The target is a DUF2541 family protein from Mesorhizobium: MKRRTTGLITVLAVLAGAAWPAAAESYGKSALSGQEIYIFRDVSLNADCSSAGANDVRIIAGPSHGKVRLVHAKIYTGFAKSNERWKCNAHKVDGIKGLYRSNPGYKGRDQVTFSVHTYMGNAHQAVVSIDVQ

The starting binder is an antibody Fv: VH: QITLKESGPTLVKPTQTLTLTCTVSGFSLDDYYVNWIRQPPGKALEWLGVIWPGDYKEYNAAFMSRLTITKDNSKNQVVLTMNNMDPVDTATYYCARQDYSDFNIALDYWGQGTLVTVSS VL: DIQMTQSPSSLSASVGDRVTITCKASQDIDTDLAWYQQKPGKAPKLLIYDAKLRYTGVPDRFSGSGYGTDFTFTISSLQPEDIATYFCQQYDKLTFTFGQGTKLEIK

Heavy- and light-chain residues carry the prefixes H: and L:, and target residues carry none. Numbering is sequential along each chain. All structures and binding effects come from computer predictions, not measurements.

The site spans strands, loops and a helical patch. Initially, CDR-H3 lies against strand residues Y27, K29 and Y38 to R41 and loop residue Y76, while CDR-H1 and CDR-H2 meet the helical W86, K87, N89 and A90. The light chain reaches L32, Q35, I37, Y76 and K92.

## Candidate 1

Three substitutions come together: L to E at position L:53, Y to K at L:55 and D to L at L:92. L:L53 rests against Q35 and I37, L:Y55 has no persistent contact, and L:D92 forms a salt bridge with K92 and a backbone hydrogen bond to Y76.

Predicted binding is greatly reduced, and the binder cannot be placed reliably. Putting a charge beside I37 and removing a partner of K92 could both hurt, but their effects cannot be separated.

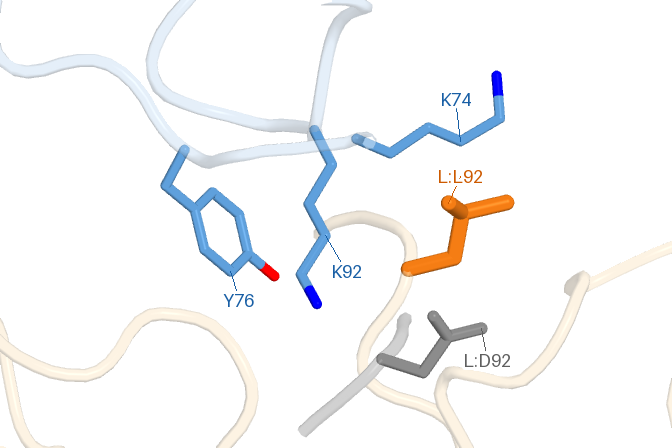
D to L at L:92 near K74, Y76 and K92, with the old side chain gray, the new one orange and target residues blue. The close-ups each come from a single predicted structure, whose polar contacts are dashed; only those that persist from model to model count as bonds in the text.

## Candidate 2

L to I at position L:53 alters only the side chain touching Q35 and I37. The candidate underperforms the starting design in silico. Its placement is too uncertain to interpret, though isoleucine's branch near the backbone may fit poorly.

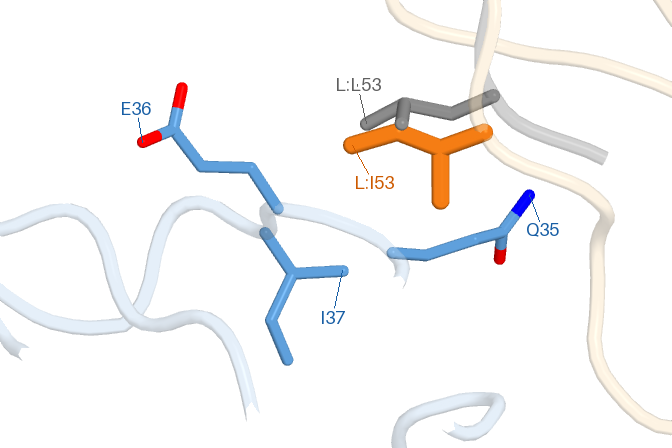
L to I at L:53, with Q35, E36 and I37.

## Candidate 3

I to R at position H:105 replaces a hydrophobic contact with Y76. Predicted binding is improved, making this the best design so far.

Arginine still lies against Y76 and also hydrogen-bonds to it, while the binder shifts and L:Y91 loses its backbone bond to that residue. A long side chain with a polar tip probably supplies both packing and bonding.

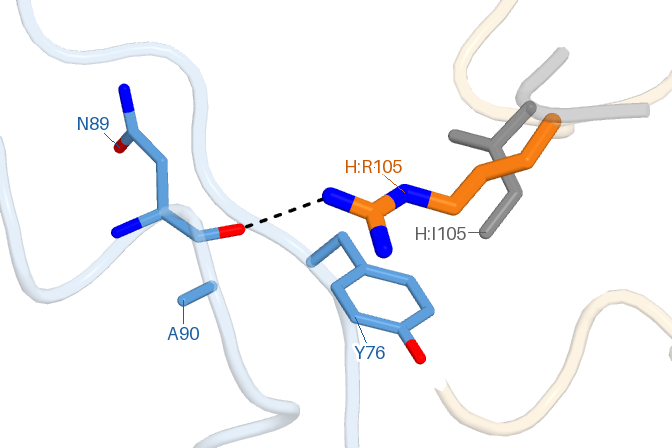
I to R at H:105, with Y76, N89 and A90.

## Candidate 4

R to N at position H:105 shortens this partner of Y76. The modelled interaction gets weaker, so arginine stays. Asparagine touches Y76 without hydrogen-bonding to it, perhaps for lack of reach, and the return of the L:Y91 bond does not compensate.

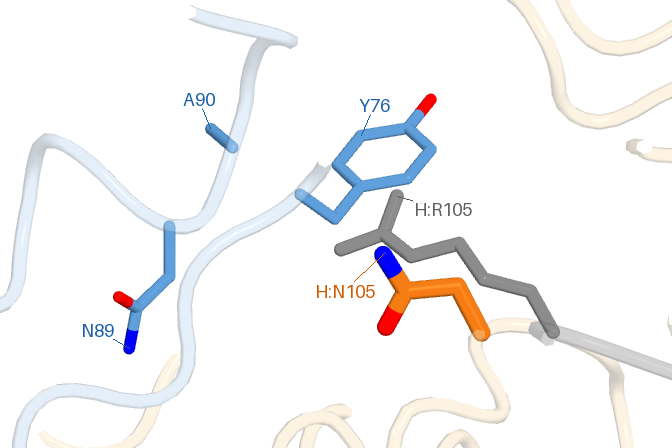
R to N at H:105, with Y76, N89 and A90.

## Candidate 5

L to T at position L:53 puts a smaller, polar residue where leucine meets Q35 and I37. The result is a predicted loss. Threonine only grazes I37, the binder moves, and H:R105 loses its hydrogen bond to Y76. Leucine, which is kept, may help steady this arrangement.

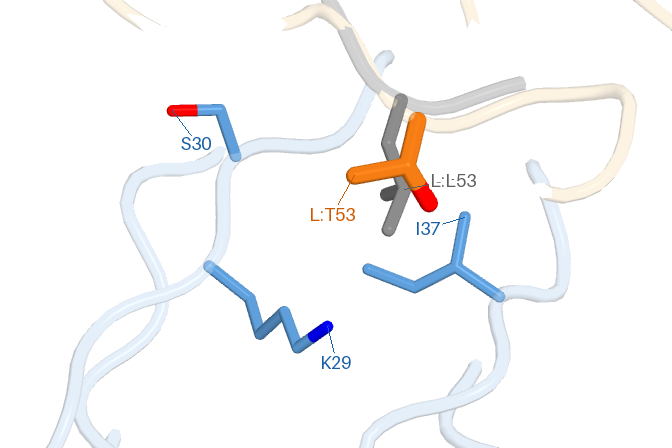
L to T at L:53, with K29, S30 and I37, and the old binder overlaid on the new pose.

## Candidate 6

R to V at position L:54 changes a residue that touches target L32 and makes a backbone hydrogen bond to Q35. It is predicted to be deleterious and is dropped.

Valine keeps only the L32 contact. In the shifted complex H:D30 pairs with K81, while H:R105 trades its Y76 bond for one to the T77 backbone and approaches the like-charged R41. The lost bonds may outweigh the new ones.

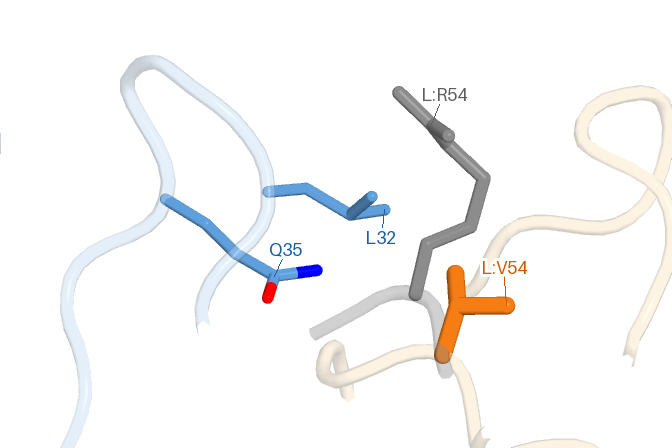
R to V at L:54, with target L32 and Q35.

## Candidate 7

This candidate combines V to F at position H:34, Y to A at H:100 and S to E at H:101. H:V34 makes no lasting contact, H:Y100 lies against G78, and H:S101 has a backbone hydrogen bond to K29. Together they outperform candidate 3 in silico and are carried forward.

H:F34 stays off the interface, H:A100 brushes T77 and G78, and H:E101 makes a backbone bond to R41. As the binder resettles, H:D30 and H:P53 engage K81 and H:Y33 bonds to N89. It gives up the H:D102 salt bridge to K29, the H:F103 contact with Y27 and the H:R105 bond to Y76. The new seating may explain the gain, but no single substitution can be credited.

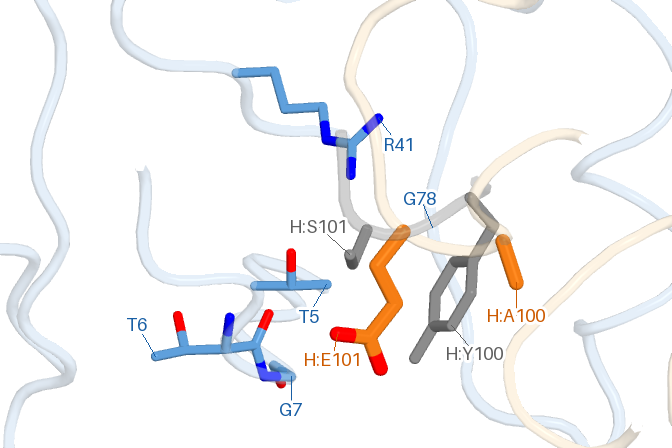
Y to A at H:100 and S to E at H:101, with T5, T6, G7, R41 and G78, and the old binder overlaid on the new pose.

## Candidate 8

The substitutions are Y to F at position H:33, P to R at H:53 and F to G at H:103. H:Y33 bonds to N89, H:P53 touches K81, and H:F103 covers K29 and Y38 to R41. Predicted binding is reduced relative to candidate 7.

In a shifted complex, H:F33 meets A90, H:R53 meets W86, and H:G103 offers only a backbone bond to R41. H:D31 replaces H:D30 opposite K81. Losing the H:103 ring and the H:33 hydroxyl could each contribute.

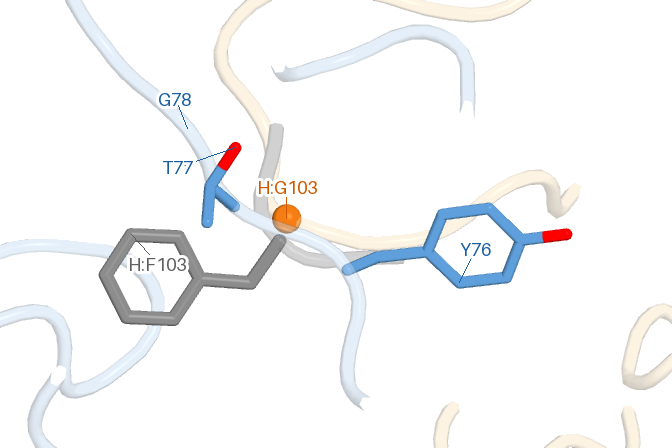
F to G at H:103, with Y76, T77 and G78, and the old binder overlaid on the new pose.

## Candidate 9

R to T at position H:105 replaces an arginine that now sits near R41, lies against Y76 and hydrogen-bonds to the backbones of T77 and N89. A large predicted loss follows, with no dependable binding geometry. Threonine is presumably too short to span these partners, and arginine remains.

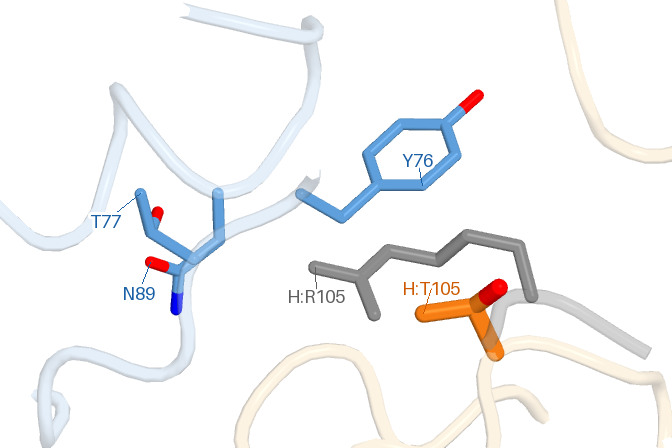
R to T at H:105, with Y76, T77 and N89.

## Candidate 10

D to I at position H:102 removes the charge from a residue with a backbone bond to R41. The modelled interaction weakens, leaving candidate 7 ahead.

Isoleucine contacts Y76 instead, and the binder shifts. Contacts form with Y27, Y76 and K92, but H:D30 and H:P53 release K81 and H:W52 leaves W86. The hydrophobic side chain may draw the loop into a poorer position.

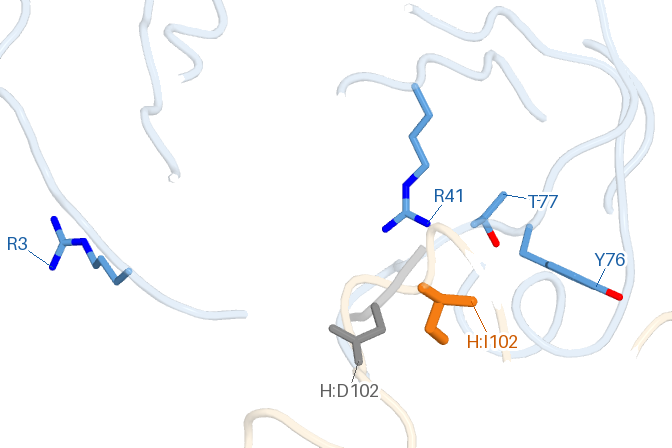
D to I at H:102, with R3, R41, Y76 and T77.

## Candidate 11

F to V at position H:103 replaces the ring covering K29 and Y38 to R41. Predicted binding is reduced, so phenylalanine stays. Valine reaches only Y38 and R41, suggesting that this surface needs breadth as well as hydrophobicity.

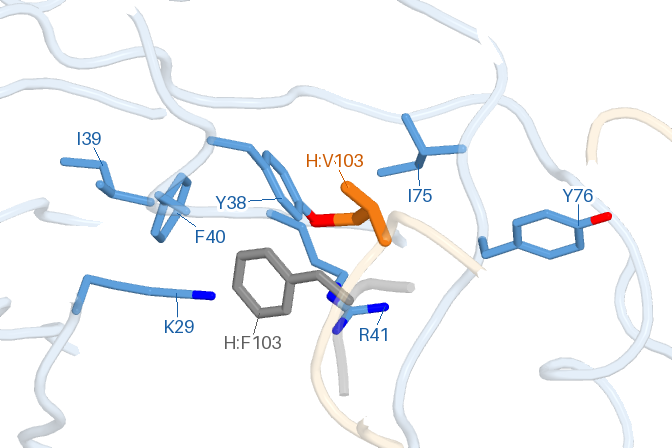
F to V at H:103, with K29, Y38 to R41, I75 and Y76.

## Candidate 12

W to L at position H:52 shrinks the side chain against W86, N89 and A90. The substitution is predicted to be beneficial and gives the best design so far. Leucine preserves these contacts, and H:E58 now settles against H91, possibly because less bulk allows a closer fit.

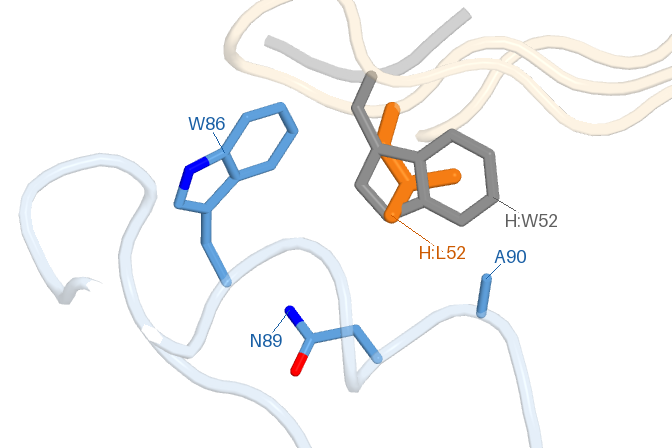
W to L at H:52, with W86, N89 and A90.

## Candidate 13

L to T at position L:53 recurs on candidate 12, where leucine still meets Q35 and I37. Predicted binding is essentially unchanged, and leucine is retained.

Threonine only skims both residues. L:K52 loses its bond to the E36 backbone and nears the like-charged target R101, while L:R54 gains contact with target L32. These contacts do not clearly explain the milder outcome than in candidate 5.

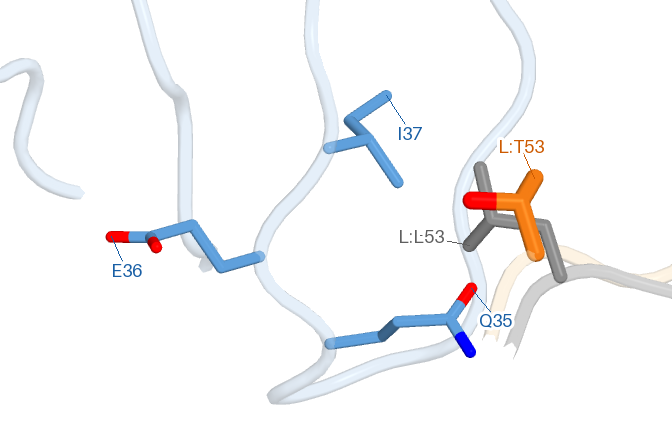
L to T at L:53, with Q35, E36 and I37.

## Candidate 14

D to N at position L:50 neutralizes a residue in marginal contact with Y38. The variant underperforms candidate 12 in silico. Asparagine makes no consistent contact, and L:K52 loses its bond to the E36 backbone. The aspartate's charge may help orient that lysine.

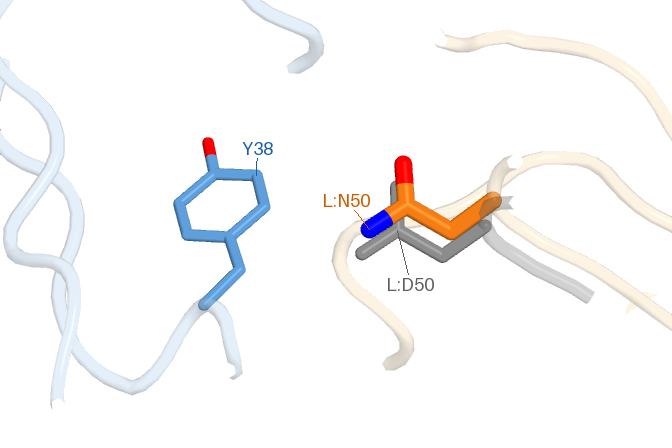
D to N at L:50, with Y38.

## Candidate 15

P to L at position H:53 joins F to Y at H:103 and D to N at L:32. H:P53 touches K81, H:F103 covers R3, Y27, K29 and Y38 to R41, and L:D32 forms a salt bridge with K92. The modelled interaction gets much weaker, and none is kept.

H:Y103 retains most of the packing and hydrogen-bonds to Y27 and the I39 backbone. However, H:L53 scarcely reaches K81 or W86, and L:N32 loses the salt bridge. Looser contact with both lysines may be responsible, although burying the new hydroxyl could also carry a cost.

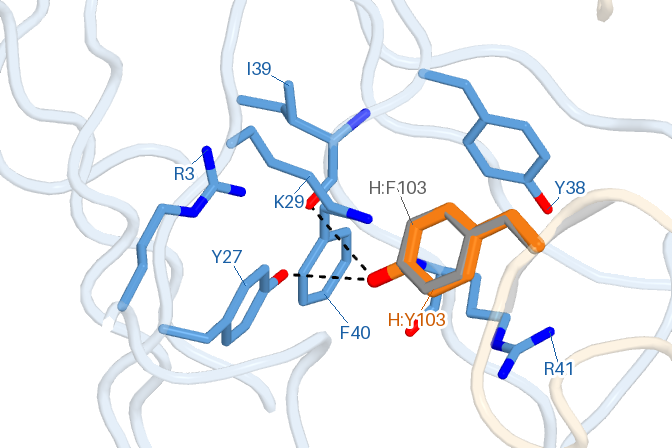
F to Y at H:103, with R3, Y27, K29 and Y38 to R41.

## What the predictions favor

Candidate 12 is the best overall, with predicted binding greatly improved over the start. It carries H:F34, H:L52, H:A100, H:E101 and H:R105: VH: QITLKESGPTLVKPTQTLTLTCTVSGFSLDDYYFNWIRQPPGKALEWLGVILPGDYKEYNAAFMSRLTITKDNSKNQVVLTMNNMDPVDTATYYCARQDAEDFNRALDYWGQGTLVTVSS VL: DIQMTQSPSSLSASVGDRVTITCKASQDIDTDLAWYQQKPGKAPKLLIYDAKLRYTGVPDRFSGSGYGTDFTFTISSLQPEDIATYFCQQYDKLTFTFGQGTKLEIK

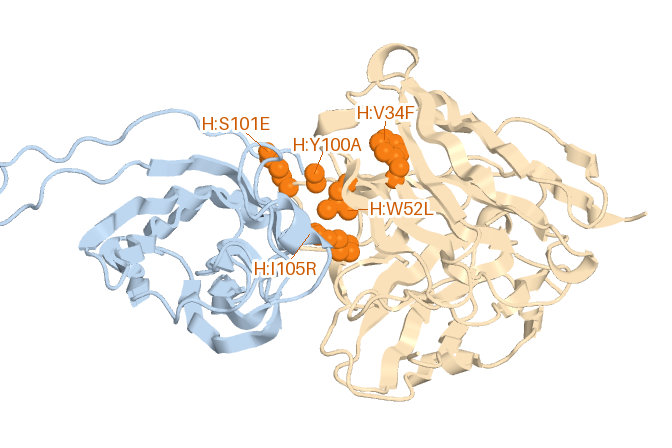
The final complex, with the target pale blue, the binder pale orange and side chains that differ from the start as orange spheres.

The predictions favor a broad aromatic ring at H:103 across the target's strands, and arginine at H:105 reaching Y76, T77 and N89 despite the nearby R41. Against the helical patch they prefer leucine to tryptophan at H:52, with H:Y33 and H:Y56 supplying neighboring contacts. H:F34, H:A100 and H:E101 are supported only as a set.

Around this core, the modelled interface pairs aspartates with target lysines: H:D30 with K81, L:D30 with K97, and L:D32 and L:D92 with K92, although none is tested alone. The predictions also favor keeping H:D102, L:D50 and L:R54, with leucine the safest choice at L:53. They disfavor shortening H:103 or H:105 and removing the charge at H:102 or L:50, even though the latter hardly meets the target.